User: The target is TFB5, a small subunit of the general transcription and DNA repair factor IIH, and the binder is an antibody Fv.

Target: MVNVKKGVLVTSDPAFRQLLIHLDDSRQLGSKFIVRELDDTHLFIEKEIVPMLENKVEQIMENMNPEAVDK

Starting design: VH: QVQLQESGPGLVKPSQTLSLTCSFSGFSLSNPRNSVGWIRQPSGKGLEWLAHINSSGSTEYNPSLKSRLTISKDTSKNQVSLKITSVTAADTAVYFCARGLGGIGILPSWGQGTLVTVSS VL: DIQMTQSTSSLSASVGDRVTITCRASQSISNYLNWYQQKPGKAVKLLIYWTNVLESGVPSRFSGSGSGTDYTLTISSLQQEDFATYFCQQFSSTPLTFGQGTKLEIK

Folding the sequences together gives this model.
Amino acid sequence: MVNVKKGVLVTSDPAFRQLLIHLDDSRQLGSKFIVRELDDTHLFIEKEIVPMLENKVEQIMENMNPEAVDK
Amino acid sequence: QVQLQESGPGLVKPSQTLSLTCSFSGFSLSNPRNSVGWIRQPSGKGLEWLAHINSSGSTEYNPSLKSRLTISKDTSKNQVSLKITSVTAADTAVYFCARGLGGIGILPSWGQGTLVTVSS
Amino acid sequence: DIQMTQSTSSLSASVGDRVTITCRASQSISNYLNWYQQKPGKAVKLLIYWTNVLESGVPSRFSGSGSGTDYTLTISSLQQEDFATYFCQQFSSTPLTFGQGTKLEIK
């Protein structure tokens, strides 16, 4: 019996892919979410994590430039 | 828990080959997520990245030292080795191995380091 | 090669102080920057990766910021155990390169 996993293919540069692997390993999003590590630019992730992952990435980008923060 | 430990000769004479071994536990190079790199630190100085090897055996070297460096792995023994040929006093340093996770750029786990002195 | 410069080699501060350590890259590194803590006789410790993402188990008093070529590590309320040398490190390209380090001395 073949095991079938449902998910989303992520294409990114290797450095951003590495960021995602660290978030997964540390469970910073509450759970592990990477189903398969394919190649240098591709990951297969659980679909359910996508909104939370998008929010985390946005958070990281907003916190990088102190002058950009206006809330 | 992830642990790495360096071992080496302590003292090496100029022109000889320095051989270092990194023994680790808590992860395996059979898992493509993992890799191992070597970094050195001369006394009172900064850190210098030397080489890296991933689970597939692909290697990367610091270009300034590439002609003298060889990194290799033994996945079944959880060991990575580094050789530096034709050593001089400039190679005296504390040598660290470190785990790479997901690539060569971020190094979450390091060994304590081993001092190697090059002296006649 | 990308050169990383930490202009301050040594800082003195008291417990409870806010401390900022700076790091400059010779070219833009697109936030591919990590911070490490080194104490004598101990393994080097990753504190922050990707400019501002805190490694698991690192106290929340540590934070990072920056973009382009200019990056900072901040300790919001210095503790006794924070006496150490701090290194920035870029991973935008190989060879991986480190700043020269900033030694933090507690008065």

What is the site like?

Model: It is mostly helical. The heavy chain meets a largely polar patch around target Gln18, His22, Asp24, Asp25 and Glu37, while the light chain covers hydrophobic target residues including Ala15, Leu19, Ile60 and Met64. Every structure and outcome here reflects a computed view of the interface, with nothing measured in a lab. Numbering is sequential along each chain and follows no antibody scheme.

User: Call the running best the reference. How does the first trial, heavy p.Arg33His, compare with it?

Model: It underperforms badly in silico. Heavy Arg33, in CDR-H1, lies against target Ile21 and forms salt bridges with target Asp24, Asp25 and Glu37. The variant cannot be placed reliably, but histidine, shorter and mostly neutral, probably serves this acidic cluster poorly.

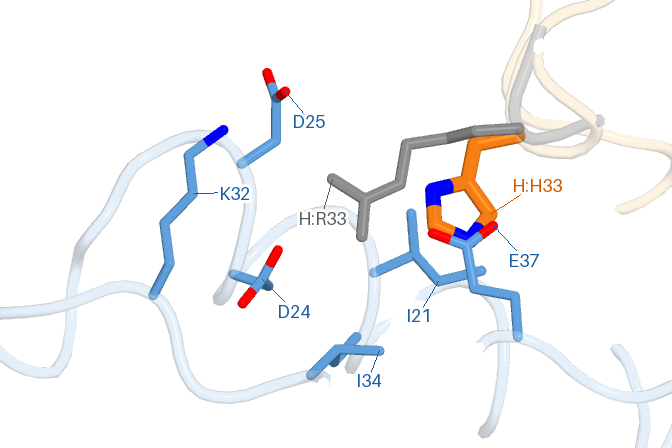
Heavy p.Arg33His is overlaid on the reference pose, with the old side chain gray, the new one orange and target residues, including Asp24, Asp25 and Glu37, blue. Only one of the repeated predictions is pictured each time, with dashes for its possible hydrogen bonds; some don't hold up in repeat predictions, and the text doesn't count them.

User: What about heavy p.Arg33Leu?

Model: It is predicted to impair binding, and no dependable pose emerges. Leucine could suit target Ile21 but cannot form salt bridges, which again suggests that charge matters.

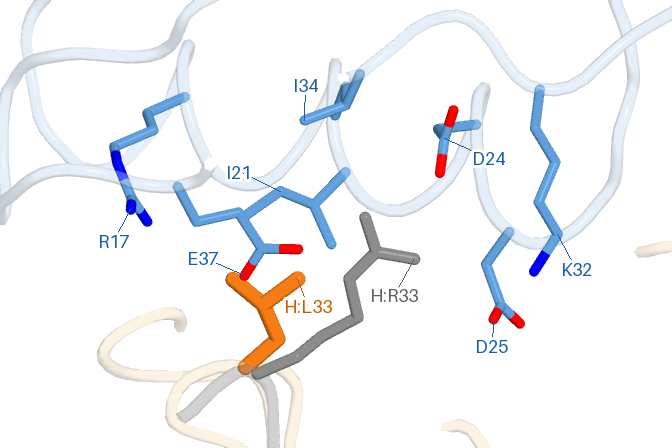
Heavy p.Arg33Leu is overlaid on the reference pose near target Ile21, Asp24, Asp25 and Glu37.

User: And heavy p.Gly103Asn?

Model: This edit is predicted to be harmful. In CDR-H3, heavy Gly103 hydrogen-bonds through its backbone to target Gln18. The variant's placement is uncertain, though a side chain may disturb a loop shape that glycine adopts easily.

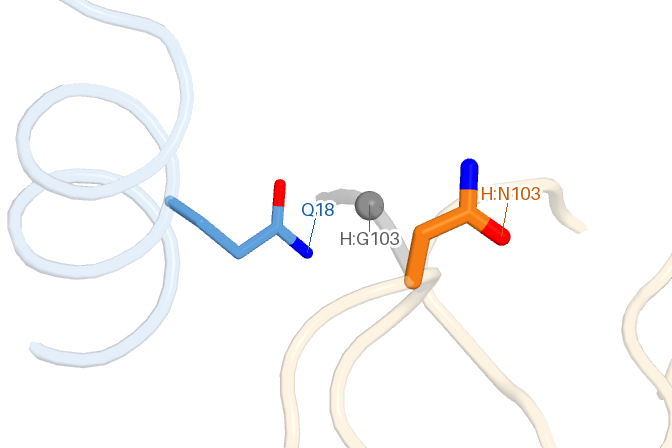
Heavy p.Gly103Asn appears beside target Gln18.

User: What does light p.Tyr49Phe do?

Model: It outperforms the reference in silico and takes its place. This framework tyrosine rests against target Leu19 and His22, whereas phenylalanine meets His22 and Leu23. Heavy Ile106 and light Tyr32 pick up target Leu19, and light Trp50 reaches target Leu23, although light Thr51 leaves target Met64. Dropping the hydroxyl plausibly suits these hydrophobic leucines.

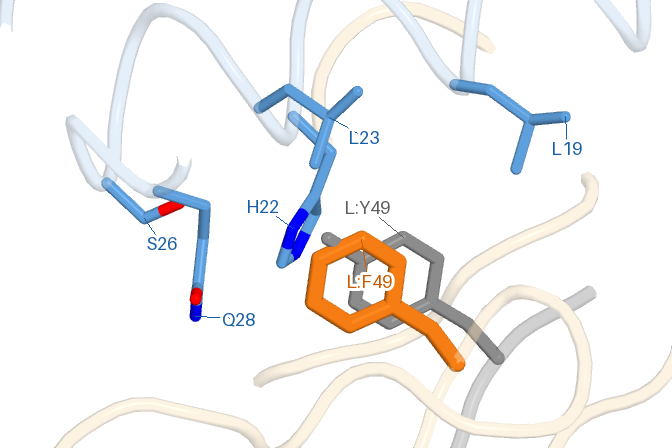
Light p.Tyr49Phe is shown with target Leu19, His22 and Leu23.

User: How does heavy p.Arg33Leu fare on this new reference?

Model: It is predicted to impair binding severely. Arginine still pairs with the target's acidic cluster in the reference, and the leucine variant has no reliable pose. The missing charge remains the likely cause.

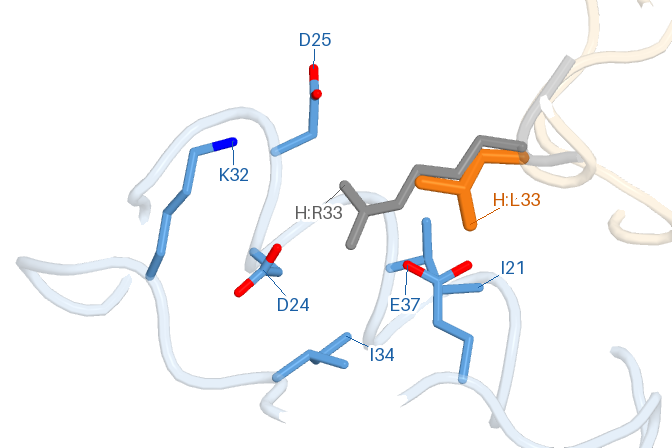
Heavy p.Arg33Leu is superimposed on the reference pose beside target Asp24, Asp25 and Glu37.

User: What about light p.Ser30Gly?

Model: It underperforms in silico. Serine, in CDR-L1, only grazes target Met61, and glycine makes no lasting contact. Light Phe49 gains target Leu19, but heavy Ile106 and light Tyr32 lose it, and light Trp50 loses target Leu23. A more flexible loop may unsettle the surrounding packing.

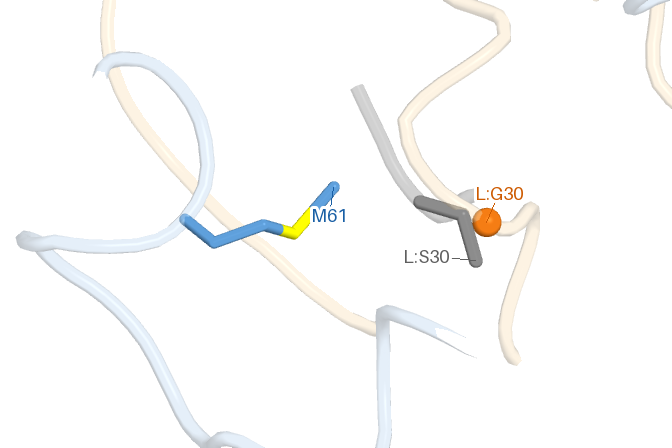
Light p.Ser30Gly appears near target Met61.

User: And heavy p.Gly102Asn?

Model: The edit is predicted to be very harmful. This CDR-H3 glycine skims target Arg17, Gln18 and Ile21. With asparagine the complex is too uncertain to read, but the loop may have trouble accommodating a side chain so near the helix.

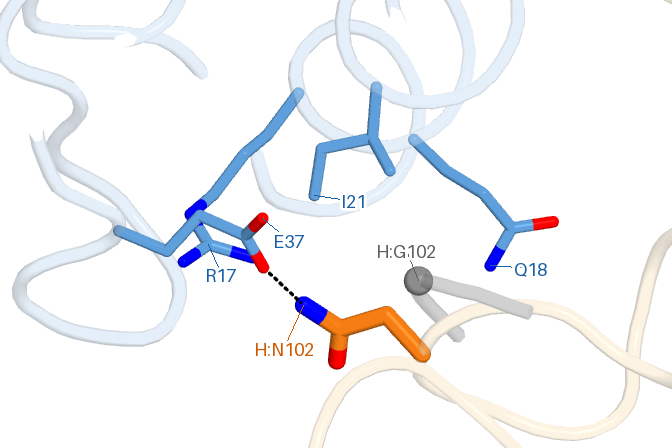
Heavy p.Gly102Asn is shown with target Arg17, Gln18 and Ile21.

User: What happens with light p.Ser30Trp?

Model: It is predicted to be harmless but no better, so the reference keeps serine. A faint contact with target Met61 gives way to one with target Ala68, and light Trp50 loses target Leu23. This peripheral position seems to accept bulk without profiting from it.

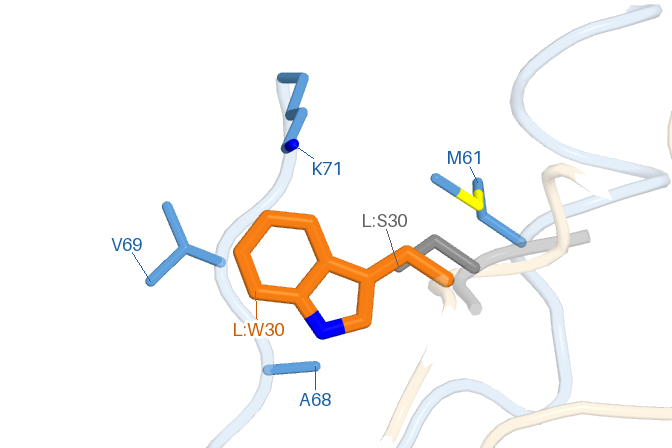
Light p.Ser30Trp appears with target Met61 and Ala68.

User: How about heavy p.Gly105Tyr, light p.Ser30Asp and light p.Phe49His together?

Model: They underperform by a wide margin in silico. In the reference, the backbone of heavy Gly105 hydrogen-bonds to target Gln18, light Ser30 brushes target Met61, and light Phe49 sits against target His22 and Leu23. The variant has no trustworthy pose. Crowding in CDR-H3 or a more polar ring at light 49 could be responsible, but the trial isolates no edit.

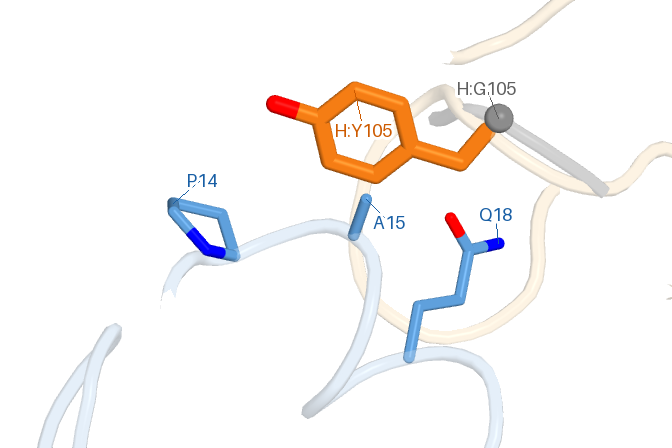
Heavy p.Gly105Tyr is overlaid on the reference pose near target Pro14, Ala15 and Gln18.

User: What does heavy p.Ile104Leu do?

Model: It is predicted to impair binding sharply. Isoleucine has only a marginal contact with target Gln18, and the leucine variant cannot be placed with confidence, so the contacts do not explain this. Isoleucine's branching near the backbone may help shape CDR-H3.

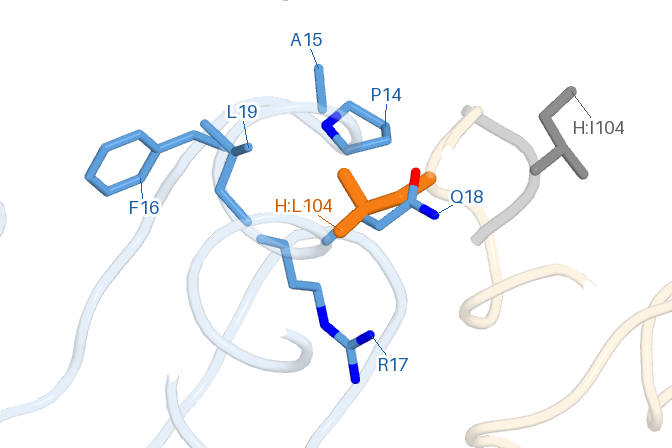
Heavy p.Ile104Leu is superimposed on the reference pose beside target Pro14 through Leu19.

User: And light p.Ile29Val, p.Asn31Leu and p.Leu96Val together?

Model: The combination is predicted to improve binding and becomes the reference. Light Asn31 hydrogen-bonds to the backbone of target Ile60 and touches Ile60 and Met61. Leucine gives up that bond but extends the packing to target Met64, a reasonable match for a hydrophobic patch. Light Phe49 gains target Leu19, while heavy Leu101 and Gly103 lose their backbone bonds to target Gln18, and heavy Leu101 leaves target His22. Light 29 and 96 make no consistent target contact before or after, yet could act indirectly, so credit belongs to the set.

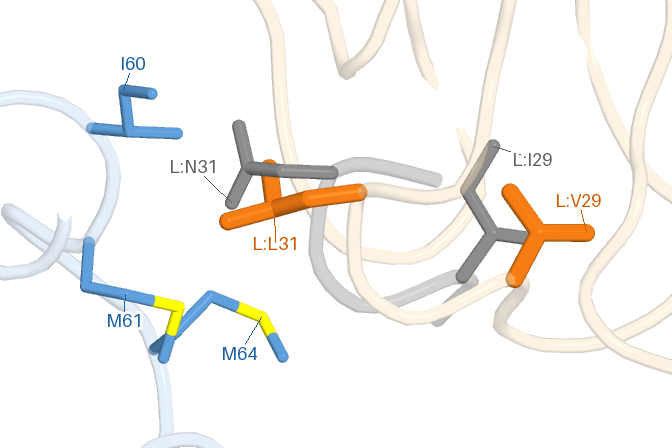
Light p.Asn31Leu and p.Ile29Val are shown with target Ile60, Met61 and Met64.

User: What about heavy p.Gly103Asn and p.Ile106Val with light p.Tyr32Arg?

Model: That set underperforms heavily in silico. At light 32, a hydrogen bond to target Asp13 becomes a salt bridge, but contact with target Phe16 goes. Heavy 106 trades target Leu19 and His22 for Gln18. Backbone bonds to target Gln18 move from heavy Ile104 and Gly105 to heavy Asn103 and Val106, suggesting a shifted loop, though no single edit can be blamed.

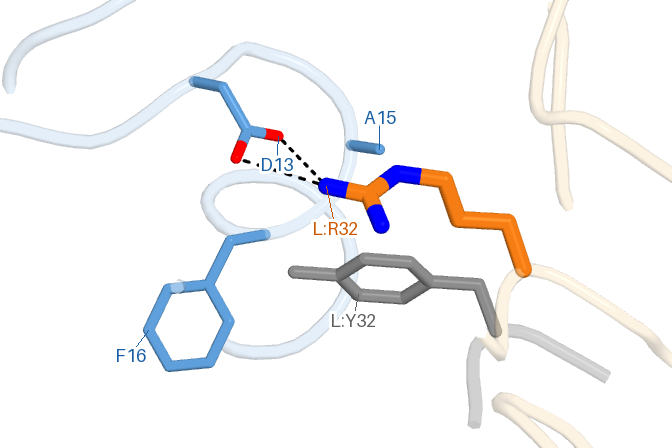
Light p.Tyr32Arg appears beside target Asp13, Ala15 and Phe16.

User: And light p.Tyr32Pro?

Model: Proline is predicted to be helpful and is carried into the reference. It keeps tyrosine's contact with target Ala15 but loses Phe16 and the hydrogen bond to Asp13. Light Trp50 exchanges target Val57 for Ala15, light Asn52 gains packing on target Ile60 and a hydrogen bond to its backbone, and heavy Ile106 loses target Leu19. Proline may stiffen CDR-L1 and let neighboring CDR-L2 settle better.

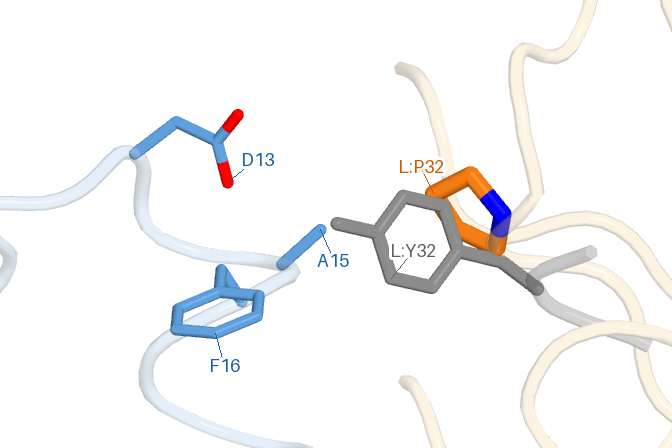
Light p.Tyr32Pro appears beside target Asp13, Ala15 and Phe16.

User: How does heavy p.Gly105Leu fare?

Model: It is predicted to be strongly harmful. Leucine leans on target Gln18, but the backbone bonds to that residue from heavy 104 and 105 disappear. Light Leu31 also leaves target Ile60 and Met64 for Ala15. Despite some new packing elsewhere, the added bulk seems to displace the binder.

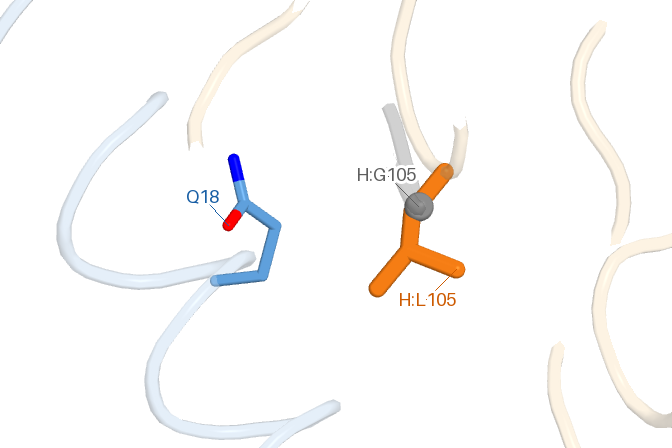
Heavy p.Gly105Leu is shown with target Gln18.

User: What about heavy p.Gly103Asn with light p.Leu31Asn and p.Phe49Tyr?

Model: Together they are predicted to impair binding greatly. In the reference, heavy Gly103 grazes target Gln18, light Leu31 covers target Ile60 and Met64, and light Phe49 meets target Leu19, His22, Leu23 and Gln28. No reliable pose emerges for the variant. Restoring polar groups at hydrophobic contacts may hurt, but that cannot be separated from the loop edit.

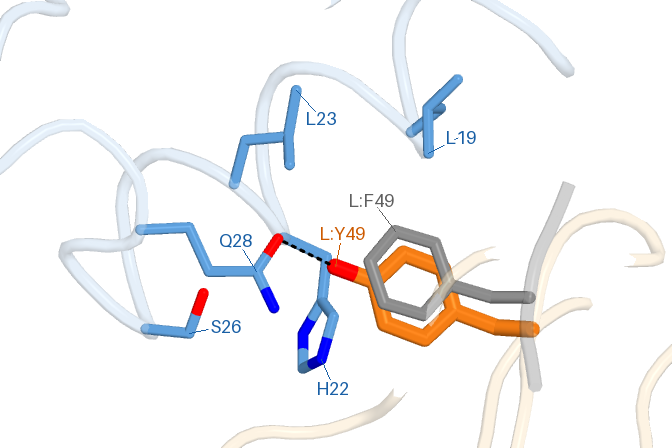
Light p.Phe49Tyr appears with target Leu19, His22, Leu23 and Gln28.

User: And heavy p.Gly102Tyr?

Model: It underperforms markedly in silico. Where glycine skims target Arg17, Gln18 and Ile21, tyrosine presses on Ile21 and Glu37 and hydrogen-bonds to Glu37. Heavy Leu101 gains packing too. However, heavy Arg33 loses its packing against target Glu37, heavy Ile104 its backbone bond to target Gln18, and light Leu31 its contact with target Ile60. The new contacts apparently cost more valuable ones.

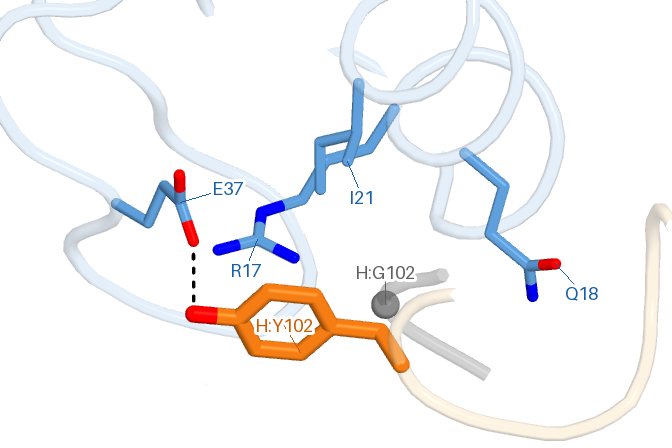
Heavy p.Gly102Tyr is shown with target Arg17, Gln18, Ile21 and Glu37.

User: Which design is best overall?

Model: The one carrying light p.Ile29Val, p.Asn31Leu, p.Tyr32Pro, p.Tyr49Phe and p.Leu96Val, with the heavy chain unchanged. It far outperforms the start in silico, and its interface is predicted with moderate confidence.

Final design: VH: QVQLQESGPGLVKPSQTLSLTCSFSGFSLSNPRNSVGWIRQPSGKGLEWLAHINSSGSTEYNPSLKSRLTISKDTSKNQVSLKITSVTAADTAVYFCARGLGGIGILPSWGQGTLVTVSS VL: DIQMTQSTSSLSASVGDRVTITCRASQSVSLPLNWYQQKPGKAVKLLIFWTNVLESGVPSRFSGSGSGTDYTLTISSLQQEDFATYFCQQFSSTPVTFGQGTKLEIK

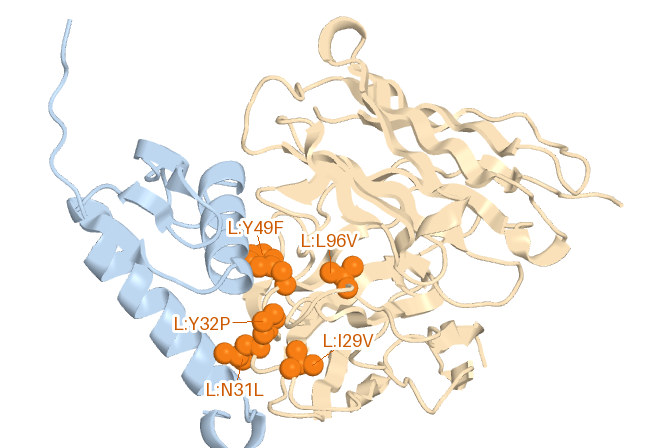
The whole final complex shows the target in pale blue, the binder in pale orange and side chains that differ from the start as orange spheres.

User: So what does this target want from a binder?

Model: On the heavy chain, the predictions favor arginine at 33, facing target Asp24, Asp25 and Glu37. They also favor a CDR-H3 that offers its backbone to target Gln18, with glycine at 102, 103 and 105 and isoleucine at 104.

On the light chain, they favor hydrophobic surfaces: phenylalanine at 49 against target Leu19, His22 and Leu23, compact proline at 32 by target Ala15 and, with support only from a combined trial, leucine at 31 against target Ile60 and Met64. Light Trp50 also packs broadly, though no trial varies it.

They argue against removing the charge at heavy 33, putting glycine at light 30, or enlarging those CDR-H3 glycines, even when a bigger side chain makes new contacts.